# Changing a minibinder's interface with the RuBisCO chaperone RbcX

The target is RbcX from Gloeobacterales, a chaperone that helps RuBisCO assemble.

Target sequence: MDLKAITKATAKVLVSYLTYQAVRVVLDQLRETDPQRAIWFNQFSTAKTLQDGEAYLRELVAVDPALAMRVMTVREHLAEQVADFLPELVRTGVQQSNMDHRRQYIERTLQLESPAESEAETPND

Starting minibinder: SKIREILERVIERAKEEGYSKEEAIGVAISYVLRVILKENPNPSIKYIREFLKDAREEVEEILEQ

The two are predicted to dock like this:
Amino acid sequence: MDLKAITKATAKVLVSYLTYQAVRVVLDQLRETDPQRAIWFNQFSTAKTLQDGEAYLRELVAVDPALAMRVMTVREHLAEQVADFLPELVRTGVQQSNMDHRRQYIERTLQLESPAESEAETPND
Amino acid sequence: SKIREILERVIERAKEEGYSKEEAIGVAISYVLRVILKENPNPSIKYIREFLKDAREEVEEILEQ
Repeated sequence: MDLKAITKATAKVLVSYLTYQAVRVVLDQLRETDPQRAIWFNQFSTAKTLQDGEAYLRELVAVDPALAMRVMTVREHLAEQVADFLPELVRTGVQQSNMDHRRQYIERTLQLESPAESEAETPND
Repeated sequence: SKIREILERVIERAKEEGYSKEEAIGVAISYVLRVILKENPNPSIKYIREFLKDAREEVEEILEQ
């Protein structure tokens, strides 16, 4: 078919696959260190379809940003393990997506601390 | 093998469309990776790494350097 479309579609599928693999790694870690959080994380991840790893991460960042950062870090390491055998475009795509997620999180946090803290509302007592 | 036949067809198609060697490798590997993930959506990362290593070697053989 369209050979360029194949590469682009594969990048999306690969990012979702790596996200799922990273979730499993983090879940295994939690089962040993924080079993209650592991139960929650498994239920959260099962209730969400991981067919879109980017949407999954946006939702996880909103609920548990620290855990989302762990997933992104593990996902990046997994991408590096296969990077030697993949086209450069796929490898850099994972790195760029992680940077975009981290940037959006930082901007939201700064926006909440900077403008919302002073100007938008009076503090409740 | 079935994977080799797929790789040969994609590489032939990429050559017809004027793709560079690197572009042909990337498209061929991308195609077979999608086939694998469609049939087994959650393989281990070790399996994927070994599969990709073998697929790249086969693509390079097809291209005759």

Nothing is measured in the lab: the structures are predicted, and every effect is judged from a computed score.

The 65-residue binder has three helices. Helix 1 and the following loop meet the target's N-terminus around Leu3. Helix 2 runs along the target helix bearing Ile6, Thr10 and Val13, and the next loop reaches target Tyr17, Tyr20 and Gln21. Helix 3 rests against target Gln81, Val82, Phe85 and Leu86. Each round changes the binder and compares it with the baseline, the best design so far.

## Round 1: Tyr31Phe

Tyr31Phe is predicted to be neutral, and the baseline stays. Either ring on helix 2 lies against target Ile6, so the tyrosine hydroxyl appears to contribute little.

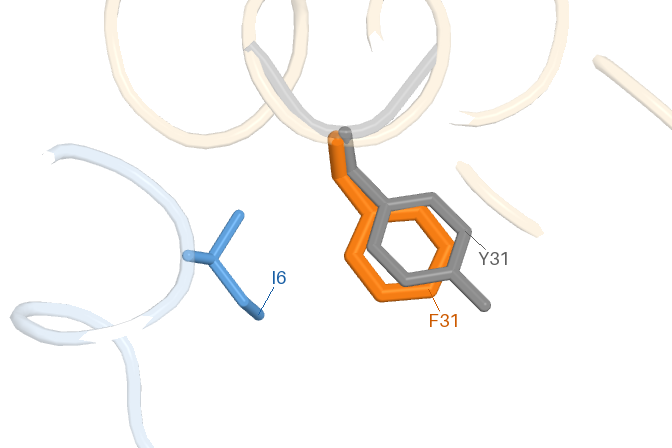
Tyr31Phe beside target Ile6, with the old side chain in gray, the new one in orange and target residues in blue. The close-ups each come from a single predicted structure, whose polar contacts are dashed; the text goes by what most predictions agree on, which may be fewer bonds.

## Round 2: Glu17Met/Ser30Glu

Predicted affinity is lower with Glu17Met/Ser30Glu, which is discarded. In helix 1, Met17 gives up glutamate's contact with target Leu3 and only grazes target Met1. In helix 2, Glu30 keeps the backbone hydrogen bond to target Thr10 and adds a bond to Thr7. Losing Leu3 or confining a charge between helices could outweigh that gain.

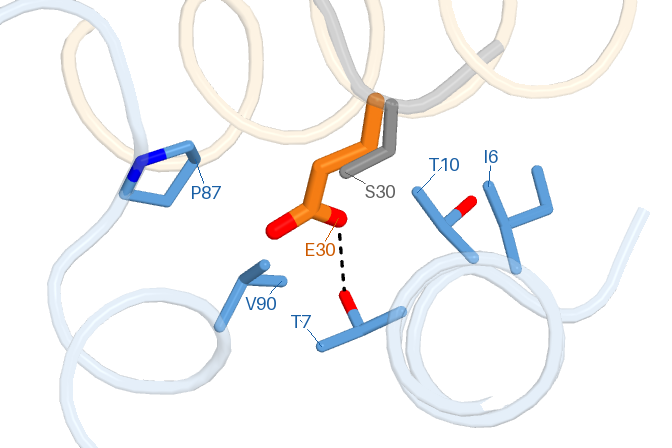
Ser30Glu among target Ile6, Thr7, Thr10 and Pro87.

## Round 3: Ala14Gly

Ala14Gly is inferior by the score and is dropped. Both residues make only marginal contact with target Leu3, so contacts do not explain the result. Glycine's flexibility may destabilize helix 1.

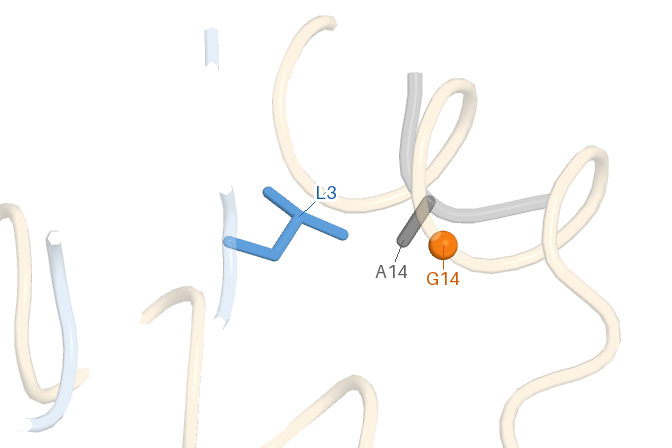
Ala14Gly near target Leu3.

## Round 4: Arg13His/Ser30Leu

Arg13His/Ser30Leu is predicted to diminish binding, leaving the baseline in place. His13 retains target Met1 and adds Leu3. Leu30 touches target Thr7, Thr10 and Pro87 but loses the backbone bond to Thr10, while binder Glu17 and Leu33 lose their contacts. Bulk at position 30 may push the helices apart, though neither change is isolated.

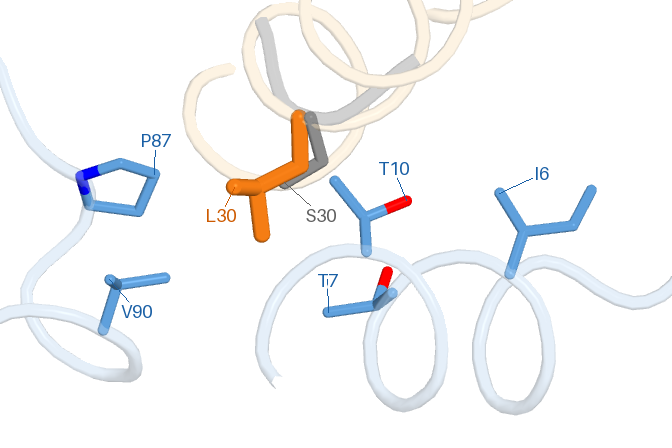
Ser30Leu among target Ile6, Thr7, Thr10 and Pro87.

## Round 5: Leu37Ala

Leu37Ala is predicted to be strongly deleterious and is rejected. Leucine on helix 2 spans target Val13 and Tyr17; with alanine, the binder can no longer be placed reliably. A methyl group is probably too short to cover this hydrophobic patch.

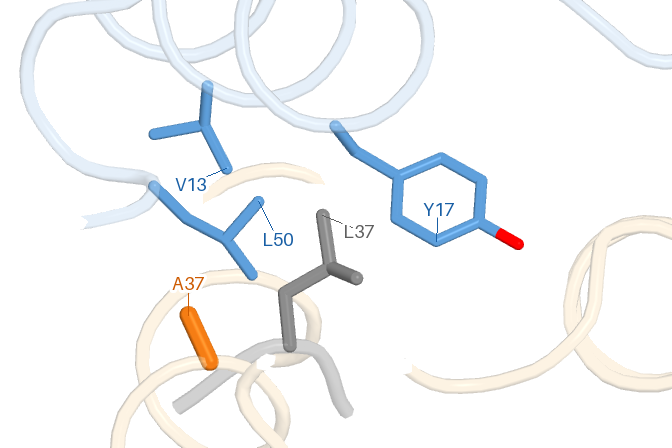
Leu37Ala with target Val13, Tyr17 and Leu50.

## Round 6: Pro43Ile

Pro43Ile is predicted to boost binding and becomes the baseline. This loop residue keeps its contact and backbone bond with target Tyr17 but loses the bond to Gln21. Elsewhere, binder Val27 reaches target Ile6, and binder Arg49 bonds to the target's Gln81 backbone. Removing proline's constraint may let the binder settle more closely.

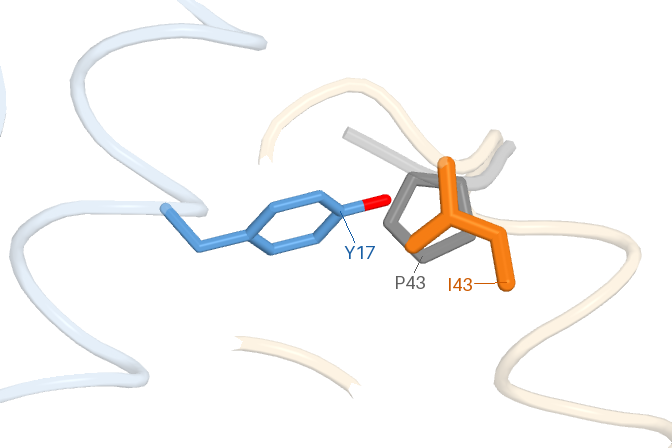
Pro43Ile against target Tyr17.

## Round 7: Gly26Gln/Asn42His

Predicted affinity is higher with Gly26Gln/Asn42His, and both changes are carried forward. Gly26 in helix 2 only skims target Pro87, whereas glutamine contacts Leu86 and Pro87 and hydrogen-bonds to the Phe85 backbone. In the loop, His42 turns asparagine's faint contact with target Tyr20 into packing and a hydrogen bond. Both appear to fill unused space, and either could account for the gain.

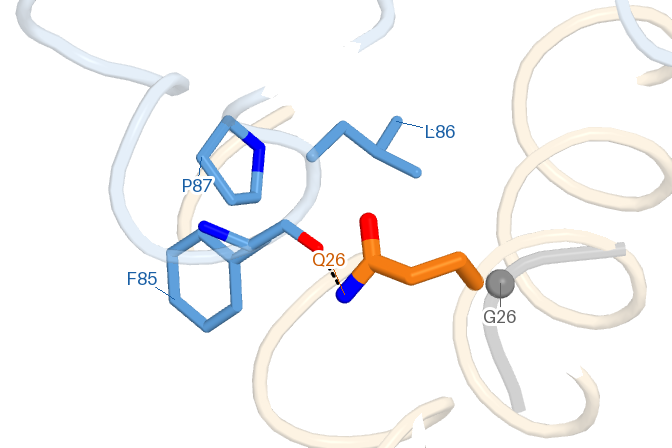
Gly26Gln beside target Phe85, Leu86 and Pro87.

## Round 8: Arg49Ile

Arg49Ile leaves predicted affinity about the same and is not kept. Both side chains on helix 3 lean against target Gln81, suggesting that the charge is dispensable. Binder Ile43 regains a backbone bond to target Gln21, while some packing is lost elsewhere.

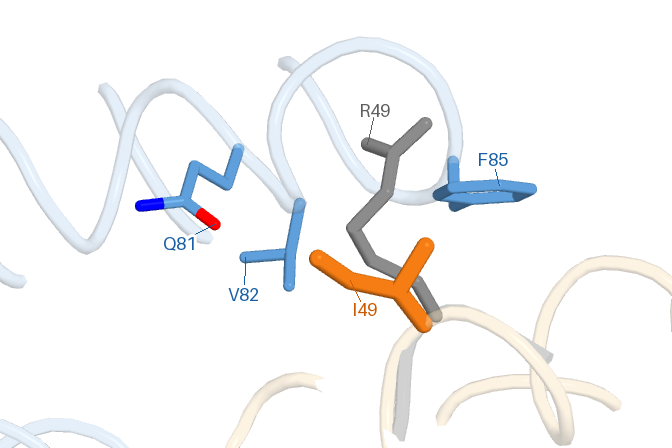
Arg49Ile near target Gln81, Val82 and Phe85.

## Round 9: Ile29Leu/Lys53Arg

Ile29Leu/Lys53Arg is superior by the score, making it the new baseline. The partners do not change: position 29 in helix 2 meets target Leu86, and position 53 in helix 3 meets target Phe85. Leucine favors helices more than isoleucine does, and arginine can lie flat on an aromatic ring, but the contacts confirm neither explanation.

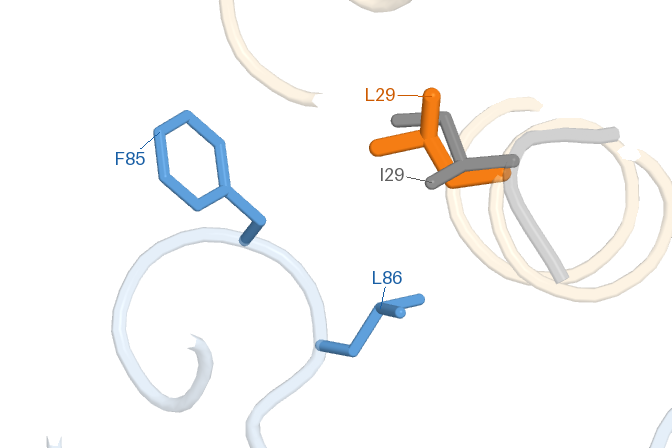
Ile29Leu beside target Phe85 and Leu86.

## Round 10: Leu29Ile/Ile48Ala

Leu29Ile/Ile48Ala is predicted to be deleterious and is set aside. The restored Ile29 still touches target Leu86. In helix 3, Ala48 loses isoleucine's contact with target Tyr17, and binder Leu52 parts from target Leu86. A gap beside Tyr17 is a plausible cause, although the reversal at 29 may contribute.

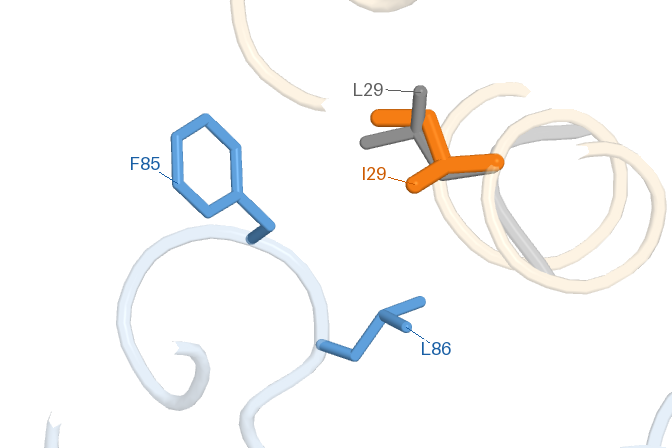
Leu29Ile beside target Phe85 and Leu86.

## Round 11: Ser30Ala

Ser30Ala is predicted to be neutral, so serine stays. Alanine preserves both the packing and the backbone bond with target Thr10. Small size seems to matter more here than the hydroxyl, consistent with the glutamate and leucine variants.

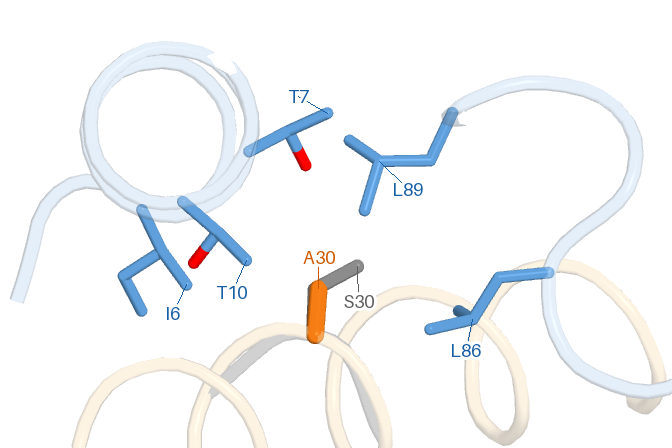
Ser30Ala among target Ile6, Thr7, Thr10 and Leu86.

## Round 12: Gln26Trp/Leu52Arg

Predicted affinity is much lower with Gln26Trp/Leu52Arg, and the pair is rejected. Trp26 touches target Thr7, Leu86 and Leu89 but forfeits the bond to the Phe85 backbone. Arg52 abandons target Val82 and Leu86, keeps Phe85 and bonds to the Asp84 backbone. Binder Leu29 and Arg53 also lose their partners. A bulky ring, a charge on a hydrophobic patch, or both may disrupt the fit.

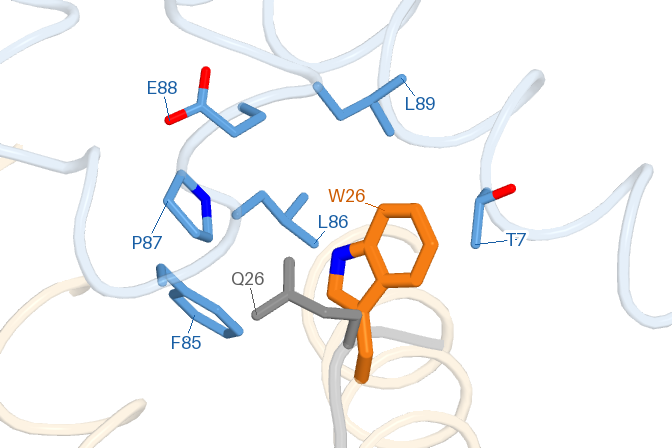
Gln26Trp among target Thr7, Phe85, Leu86 and Leu89.

## Round 13: Arg34Leu/Ile45Met

Arg34Leu/Ile45Met is comparable to the baseline by the score and is not adopted. Leu34 covers target Ala9, Thr10 and Val13 just as arginine does, suggesting that arginine serves mainly through its hydrocarbon stem. Met45, at the start of helix 3, keeps the contact with target Gln81 and the backbone bond to Tyr17.

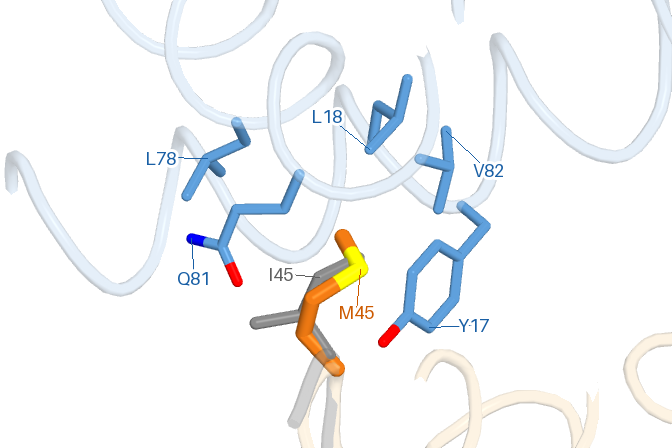
Ile45Met, from the paired change, among target Tyr17, Leu78, Gln81 and Val82.

## Round 14: Ile45Met

Alone, Ile45Met is predicted to be neutral, and the baseline stands. Methionine still meets target Gln81, though the backbone bond to Tyr17 is absent this time, so that bond seems inessential. Together with the previous round, this implies that Arg34Leu also has little effect.

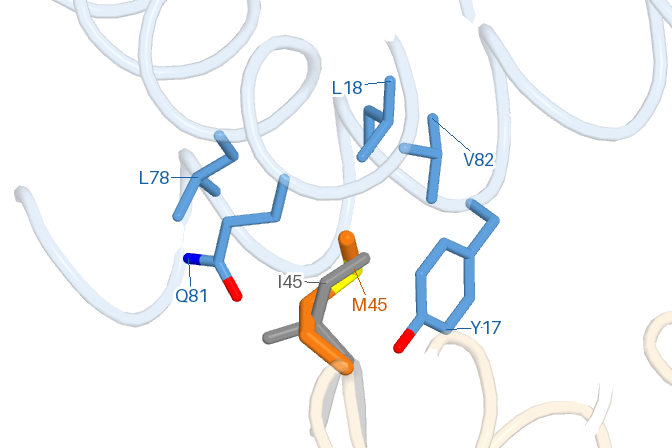
Ile45Met among target Tyr17, Leu18, Gln81 and Val82.

## Round 15: Ile45Pro/Ile48Met

Ile45Pro/Ile48Met is predicted to diminish binding and is dropped. Pro45 touches target Gln21 and Gln81 but loses the backbone bond to Tyr17. Met48 only brushes target Tyr17, where isoleucine sits firmly, and helix 1 loses contacts with target Leu3. Since the bond seems dispensable, looser packing is the likelier cause, but the changes cannot be separated.

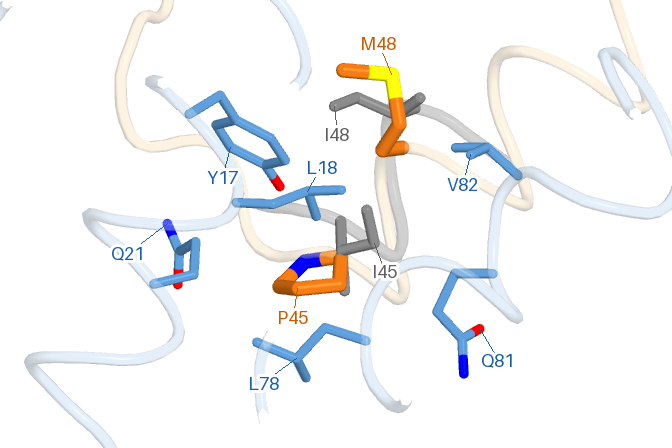
Ile45Pro/Ile48Met around target Tyr17, Gln21, Gln81 and Val82.

## Round 16: Tyr31Gly

Tyr31Gly makes no clear difference to predicted affinity and is not retained. Most of the contact with target Ile6 disappears, while binder Arg9 reaches target Met1 and binder Gln26 reaches target Pro87. Even the ring at 31 appears optional.

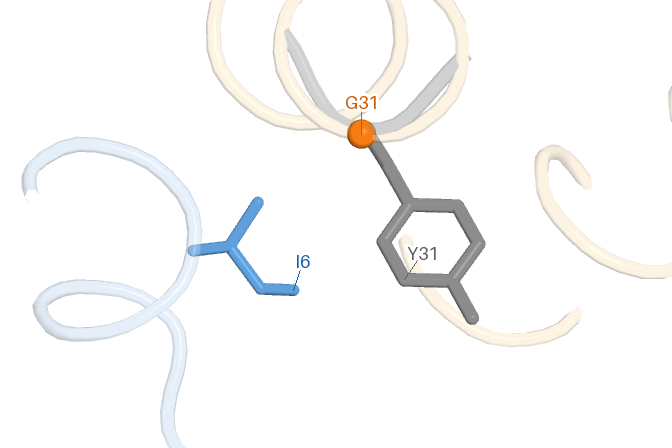
Tyr31Gly beside target Ile6.

## Round 17: Leu33Lys/Ile48Val

Leu33Lys/Ile48Val is far inferior by the score and is rejected. In the baseline, Leu33 on helix 2 bridges target Thr10, Leu14 and Leu86, and Ile48 supports target Tyr17. The variant yields no trustworthy binding geometry. Burying lysine's charge among leucines is probably costly, and the shorter valine may add to the loss.

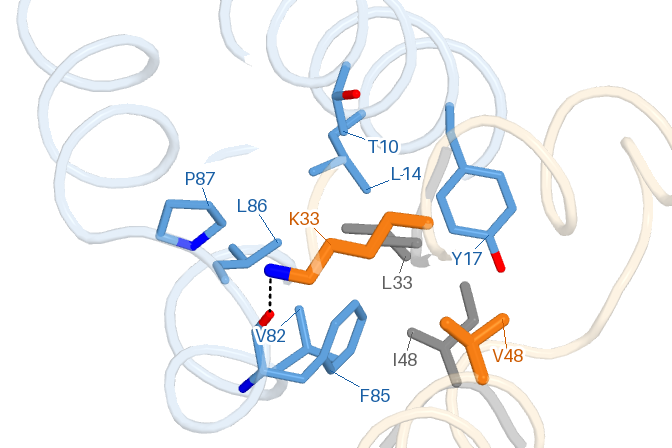
Leu33Lys/Ile48Val with target Thr10, Leu14, Tyr17 and Leu86.

## Round 18: Ile45Tyr

Predicted affinity is lower with Ile45Tyr, so isoleucine remains. Tyrosine keeps the existing contacts, adds target Leu18, Leu78 and Val82, and bonds to the Leu78 backbone. However, binder Leu33 loses target Leu86, and binder Arg49 loses its bond to target Gln81. The ring may gain local contacts at the expense of the wider fit.

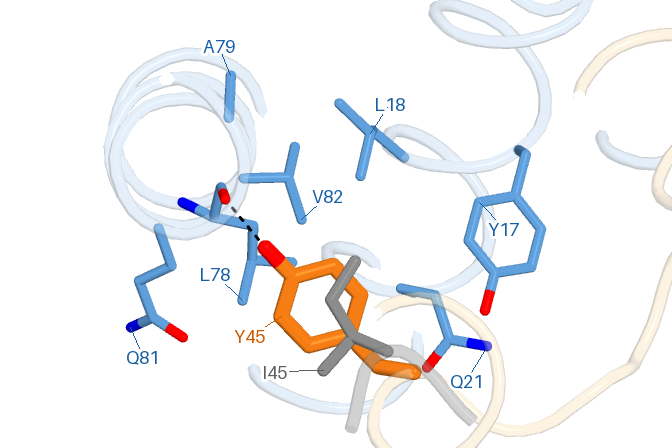
Ile45Tyr among target Tyr17, Leu18, Leu78, Gln81 and Val82.

## The final design

The best design comes from round 9 and carries Gly26Gln/Ile29Leu/Asn42His/Pro43Ile/Lys53Arg. It is far superior to the start by the score, and its interface is predicted with confidence.

Final sequence: SKIREILERVIERAKEEGYSKEEAIQVALSYVLRVILKENPHISIKYIREFLRDAREEVEEILEQ

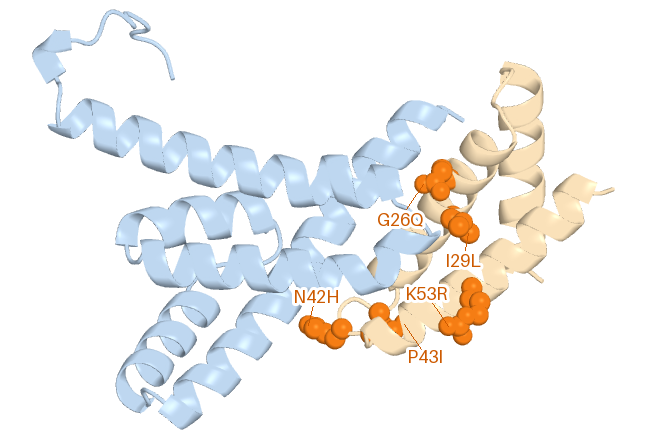
The final complex, with the target in pale blue, the binder in pale orange and side chains that differ from the start as orange spheres.

## What RbcX wants from a binder

The predictions favor a hydrophobic core covering target Val13, Leu14, Tyr17, Val82, Phe85 and Leu86. Binder Leu37 has the clearest support; the evidence for Leu33, Ile48 and Leu52 comes from paired changes. Facing target Thr10, binder position 30 appears to need a small residue such as serine or alanine.

Around this core, the predictions favor binder Ile43 against target Tyr17. They also favor two pairs: Gln26 with His42, reaching the target's Phe85 backbone and Tyr20, and Leu29 with Arg53, meeting target Leu86 and Phe85. Binder positions 31, 34 and 49 tolerate the changes tried, and 45 accepts isoleucine or methionine.

The predictions argue against shortening the core side chains, placing charges among them, putting glycine at binder position 14, or using a large ring at 45 and possibly 26. Extra contacts do not by themselves raise predicted affinity, particularly when existing packing is lost.